Recognition of a pyridoxamine 5'-phosphate oxidase domain by a helical minibinder

The surface covered by the binder was built mostly from β-strands, with loops and short stretches of helix around its edge. Small and nonpolar side chains lay among charged and polar ones, and exposed backbone offered partners for hydrogen bonds. It belonged to a pyridoxamine 5'-phosphate oxidase N-terminal domain-containing protein from Sandaracinus amylolyticus. All structures and binding effects described here were computed, and none was measured in an experiment.

Target sequence: MLSAELVDVLESGPSMLIATRDAQRMPECTRAVGVVVRGPARVTIFVPRAVGARAVANLAVEPRIALTFSRPHDHRTYQLKGTTTAVRDASDDERAIVESYRASFAVALDVVGIPRRVTMRVSTWPAVAIDLDVTDVFEQTPGPAAGARLS

Starting design: RDEEEIPLFLEIMGTIIQDIKSWLDVDGKDKDNKKADKRLRKAVGNFLGPNFLMYFRLVRRRRRR

Here is the predicted structure of the unmutated complex.
């Protein structure tokens, strides 16, 4: 389900956004601060606990989630859709994933003109970990394939 | 030229928003549709905007004549 090309973009420090919705169908979005591939259709998403609290709380009543990520220099963009299987505090071992992401994101945004020191100020910890079964992958890169389901 | 970059930003935003709305069933026909759309546009725009920083700076320079 997760192609090598998609994983390369995901691990390149892209901009990342999750979307959830409450019982009244009101959407809530927050920036993700890490993702790790756990298997062919499984990822763990990391979200800052404080700023992400509303988006994460929605998962208790509606476990569907969308993760969008976009690479700054070429706008390669994907959306993962799936169902949350667990919401937990990120473990101390997982902090390195979140810190590595912020460093990669800082490099990626530096390429398009944002100084790394600005991006390194993004608050990433403490984080919530969201374990997700991925059910759909969509291409959102600008062009004729935008909006196409990949798997 | 800058006309091409503005449609590109809006195209990506539109695709992302439409796919989120479809997945999460936020396309209801009541008054909350407008509030949901505004919230999504703000969040997605803030998420995507930094990726386009160089483009927005170039557009502003050309406005100087």

The 65-residue binder laid two helices, joined by a loop, across this surface. On the first helix, W23 sat among the target's R64, A66, K81 and G82. On the second, F47 covered the target's S15, M16, L17 and T68. Each mutant was made from the running best, initially the starting design, and compared with it.

The mutant L40→I was a far poorer predicted binder. In the second helix, L40 had rested against the target's P27, and with isoleucine the binder could no longer be placed reliably. The two residues are equally large and similarly hydrophobic, so shape was the likely difference. Isoleucine branches next to the backbone, which may have suited neither the helix nor the fit against the proline ring.

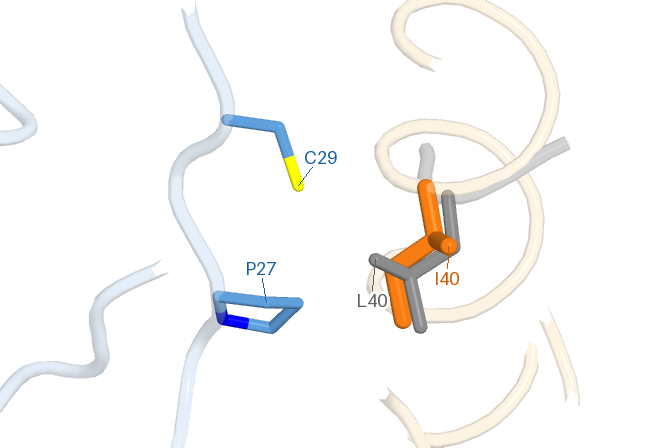
L40→I beside target P27 and C29, with the old side chain in gray, the new one in orange and target residues in blue. Here and below, any dashes link polar atoms that lie close in one sampled model; the description keeps to bonds found in a majority of the models.

L40→I/F47→Y was predicted to impair binding severely. The contacts of L40 with the target's P27, and of F47 with the patch around the target's L17 and T68, gave way to an uncertain complex. A tyrosine hydroxyl can be costly to bury, but L40→I had already produced a large loss alone, so little could be learned about position 47.

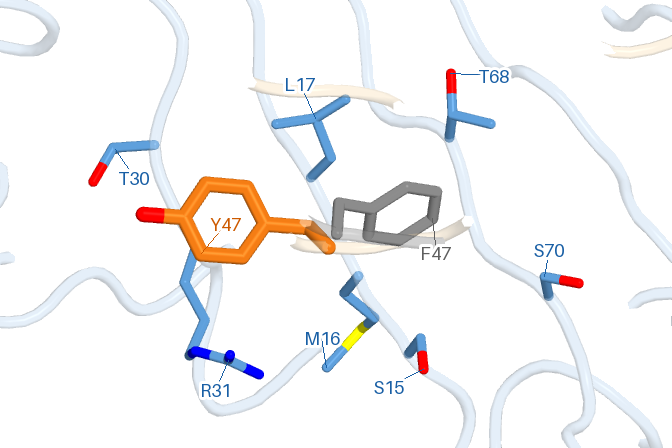
F47→Y with target S15, M16, L17, T30, R31, T68 and S70.

With E11→D/F52→L, the predicted loss was large. E11, in the first helix, had only grazed the target's P142, G143 and A146, while F52, in the second, had lain against the target's H75. No dependable binding arrangement remained. Leucine lacks a flat ring to set against histidine, and aspartate favors helices less than glutamate does, so either mutation could have contributed.

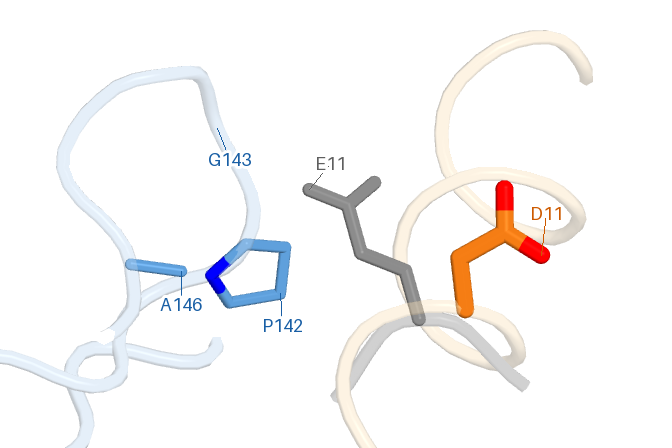
E11→D near target P142, G143 and A146.

D19→E was predicted to weaken binding. D19, in the first helix, had made a hydrogen bond to the target's Q140 and a backbone hydrogen bond with its K81. Glutamate kept the latter and gave up the former, while forming a salt bridge with K81 and touching the target's F138. Elsewhere, binder T15 exchanged packing on Q140 for a hydrogen bond, and binder P50 met the target's L109. These contacts did not explain the loss, and the new salt bridge was no guarantee of a better design.

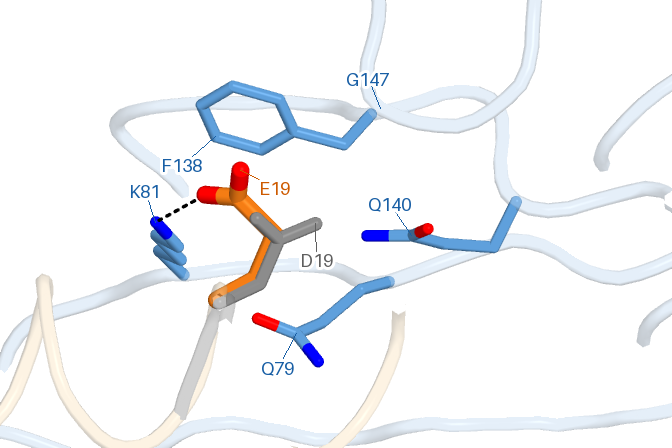
D19→E among target Q79, K81, F138, Q140 and G147.

The mutant D25→G/N51→R was predicted to bind much more weakly. D25, in the binder's loop, had formed a salt bridge with the target's R64. N51, in the second helix, had hydrogen-bonded to the target's S15 and the backbone of S70, and had leaned on P72. The mutant's position on the target was unresolved. It had lost a charge pair at one site and gained a long, positive side chain at another, and the two effects could not be separated.

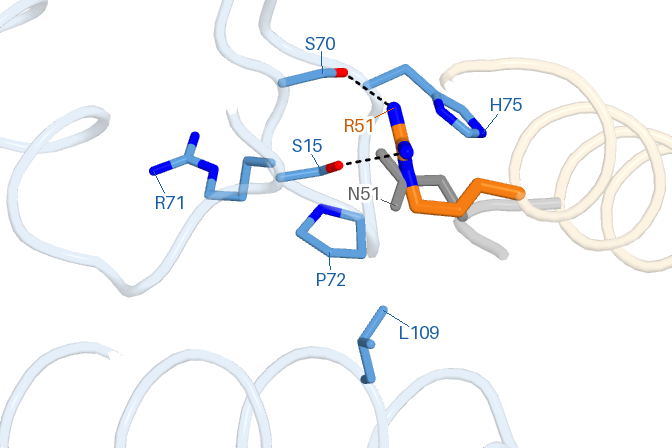
N51→R with target S15, S70, R71, P72, H75 and L109.

A large predicted loss followed L8→Y/V26→W. Binder L8, early in the first helix, had touched the target's P142, and V26, in the loop, had touched its P27. Neither contact could be followed in the mutant, whose placement was unreliable. Aromatic rings often pack well on proline, but one or both may have been too bulky here.

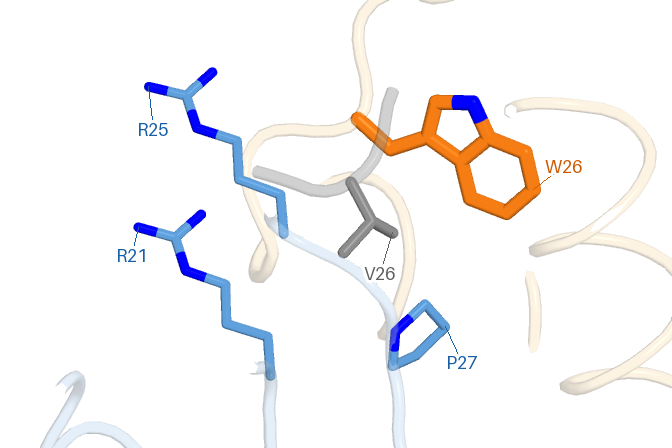
V26→W beside target R21, R25 and P27.

D19→G/N51→R left predicted binding about the same. Glycine kept the backbone hydrogen bond with the target's K81 and lost the bond to Q140. Arginine stayed against the target's P72 but made neither of asparagine's hydrogen bonds. Meanwhile, binder I16 gained a backbone hydrogen bond with the target's Q79, and binder W23 and F47 reached the target's I65 and F69, respectively. Gains and losses may have cancelled, and neither mutation was kept. Arginine was evidently tolerable in this pairing, which cast suspicion on D25→G in the earlier mutant.

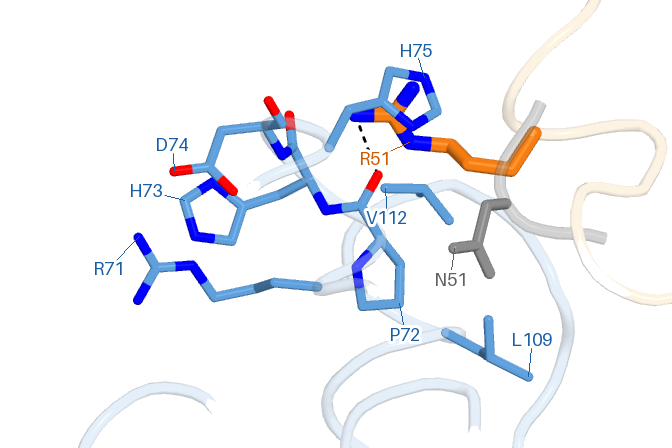
N51→R with target R71, P72, H73, D74, H75, L109 and V112.

F52→K was predicted to weaken binding greatly. The phenylalanine had covered the target's H75, and with lysine no well-defined complex emerged. Since the mutant carrying leucine here had also fared badly, the site appeared to need an aromatic ring, whether for the histidine or for the binder's own packing.

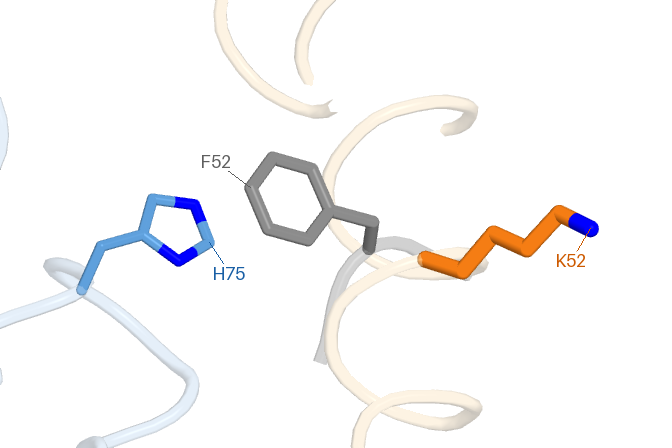
F52→K beside target H75, with the mutant laid onto the earlier design's pose.

The mutation I16→H gave a much poorer predicted binder. From the first helix, I16 had packed against the target's T68, and the histidine mutant had no trustworthy placement. A polar ring probably substituted badly for an aliphatic side chain at a covered position, where its nitrogens would need hydrogen-bond partners.

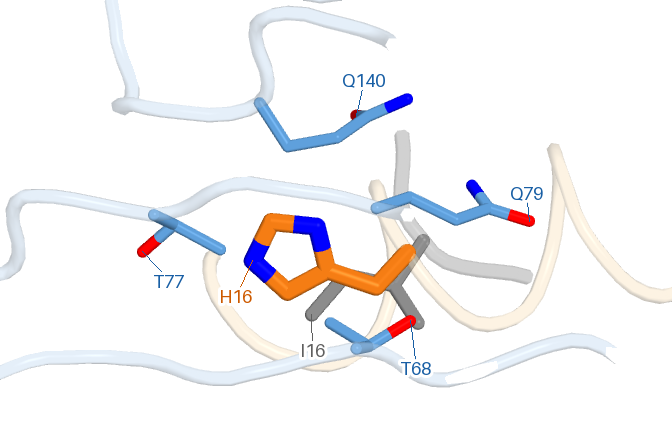
I16→H with target T68, T77, Q79 and Q140.

D25→N was predicted to impair binding. The loop aspartate had paired with the target's R64, and with the neutral amide it became unclear how the binder would sit. Asparagine preserves the size of aspartate, so the missing charge was the likely cause. That reading also fitted the loss seen when glycine occupied this position.

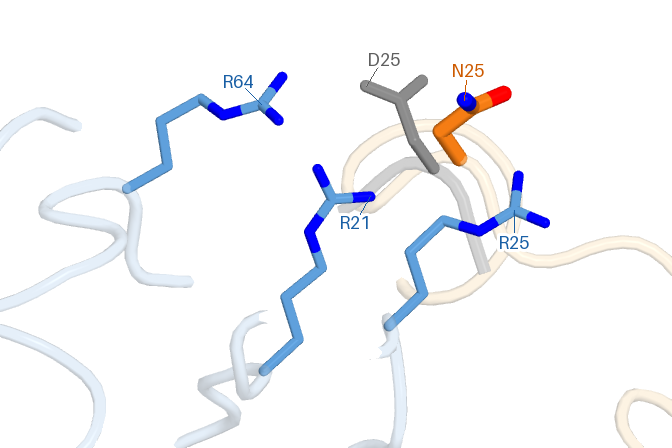
D25→N near target R21, R25 and R64.

N51→H was predicted to improve binding. Histidine retained the hydrogen bond to the target's S15 and the contact with P72, and packed on S70 in place of bonding to its backbone. Binder F47 also reached S70, although binder M54 lost contact with the target's V112. A compact polar ring seemed able to add packing while keeping a hydrogen bond that arginine had not made. This mutant became the running best.

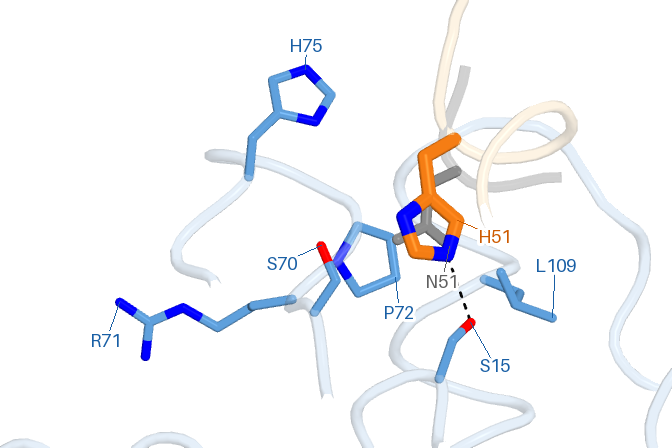
N51→H with target S15, S70, R71, P72, H75 and L109.

For S22→D/P50→I, the result was a large predicted loss. Position 22, in the first helix, had no persistent target contact before or after. P50, in the second helix, had brushed the target's V112 and I114, and isoleucine brushed only I114. So small a difference did not account for the outcome. An altered helix shape without the proline was one possibility, and the added charge was another.

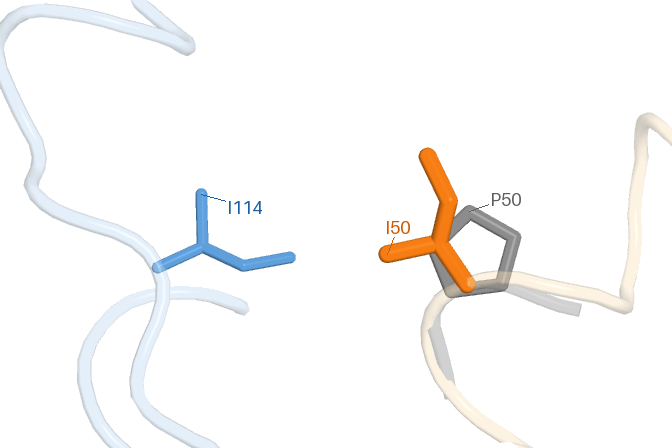
P50→I beside target I114.

D19→W/R39→F was a far poorer predicted binder. D19 had bonded with the target's K81 and Q140. R39, in the second helix, had lain along the target's M26, hydrogen-bonded to the backbone of P27 and formed a salt bridge with E28. The mutant could not be positioned with confidence. Phenylalanine can supply neither of arginine's polar interactions, and tryptophan may have crowded position 19, but neither mutation was isolated.

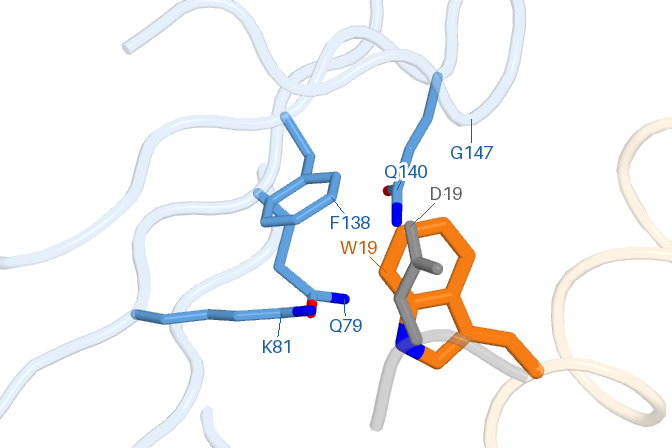
D19→W among target Q79, K81, F138, Q140 and G147, with the mutant laid onto the earlier design's pose.

D19→G/Y55→W was predicted to strengthen binding. Glycine again lost the bond to the target's Q140 and kept the backbone bond with K81. Binder T15 and I16 gained backbone hydrogen bonds with the target's Q140 and Q79, respectively, and binder W23 added packing on the target's I65. Position 55, in the second helix, made no lasting target contact with either ring. Removing the aspartate side chain may have let the first helix settle closer, consistent with the losses in mutants carrying larger residues there, though a contribution from tryptophan could not be excluded. Both mutations joined H51 in the running best.

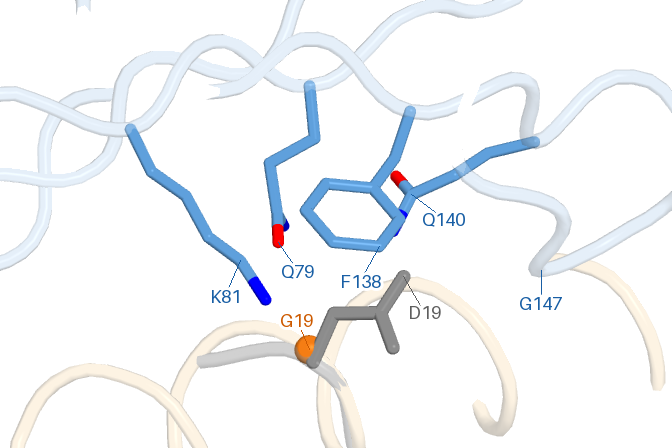
D19→G among target Q79, K81, F138, Q140 and G147.

R39→W brought a large predicted loss. Arginine had engaged the target's M26, P27 and E28, despite lying near the like charge of the target's R54. With tryptophan, the binding geometry was left in doubt. Both aromatic replacements at this position had now accompanied large losses, suggesting that a flexible side chain able to pair with E28 was worth more than relief from the nearby repulsion.

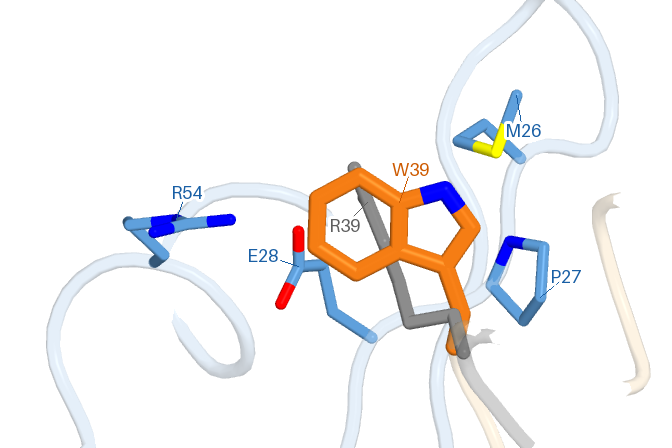
R39→W with target M26, P27, E28 and R54.

The mutant I12→F/V26→I was a better predicted binder. In the first helix, phenylalanine kept isoleucine's contacts with the target's H75 and P142 and extended to T77. In the loop, I26 lay against the target's R21 and P27, as valine had in the running best. Binder P50 gained packing on the target's L109 and I114, and binder T15 traded packing on the target's Q140 for a hydrogen bond. Binder L8 and F47 lost contact with the target's P142 and S70, respectively. Slightly larger nonpolar side chains may have filled the interface more fully, although the gain could not be assigned to either one. Both were kept.

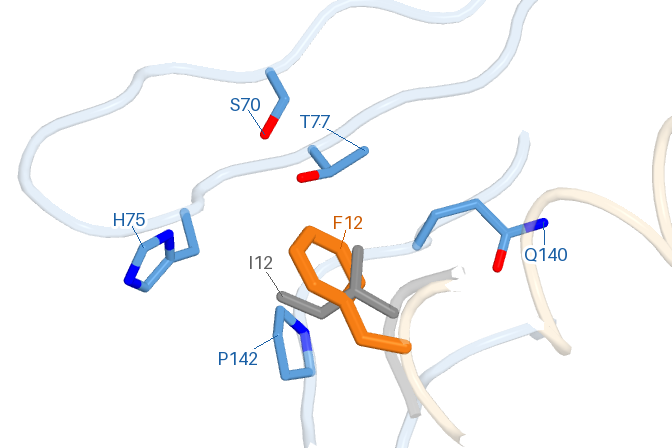
I12→F with target S70, H75, T77, Q140 and P142.

The best design overall carried I12→F/D19→G/V26→I/N51→H/Y55→W. It was a far better predicted binder than the starting design, and its interface was modelled with confidence. In this complex, W55 packed on the target's H75 and P142, and H51 hydrogen-bonded to the target's S70.

Final design: RDEEEIPLFLEFMGTIIQGIKSWLDIDGKDKDNKKADKRLRKAVGNFLGPHFLMWFRLVRRRRRR

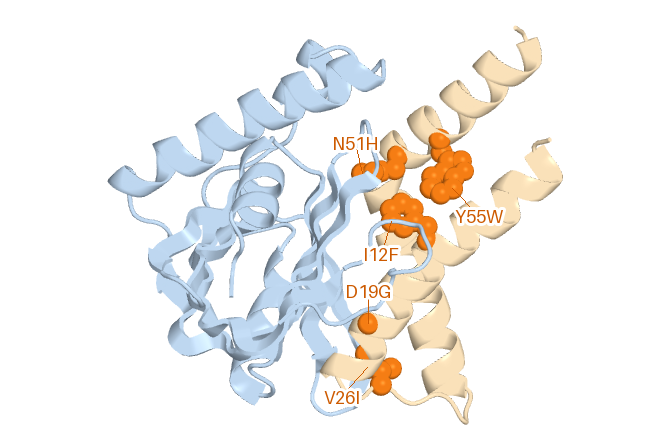
The whole final complex, with the target in pale blue, the binder in pale orange and the side chains that differ from the start as orange spheres.

The predictions favored a binder that covered the target's strands with nonpolar side chains. Binder W23, L24 and F47 made broad contacts there, although none was tested alone. Position 16 preferred isoleucine to histidine against the target's T68, and position 40 preferred leucine to isoleucine against its P27. Around the target's H75, the favored designs carried aromatic rings at positions 12, 52 and 55, with histidine at 51 beside the target's S70 and P72. Glycine at 19, a medium-sized aliphatic residue at 26 and proline at 50 completed the pattern, on evidence that came largely from paired mutations.

Charge was favored at particular sites: arginine at 39, opposite the target's E28, and aspartate at 25, although its salt bridge with the target's R64 was not among the final contacts. The predictions argued against larger side chains at 19, aromatic rings at 39, lysine at 52 and neutralizing position 25. They also gave reason to distrust seemingly conservative swaps, since a shifted branch point or an extra methylene group was enough to weaken predicted binding.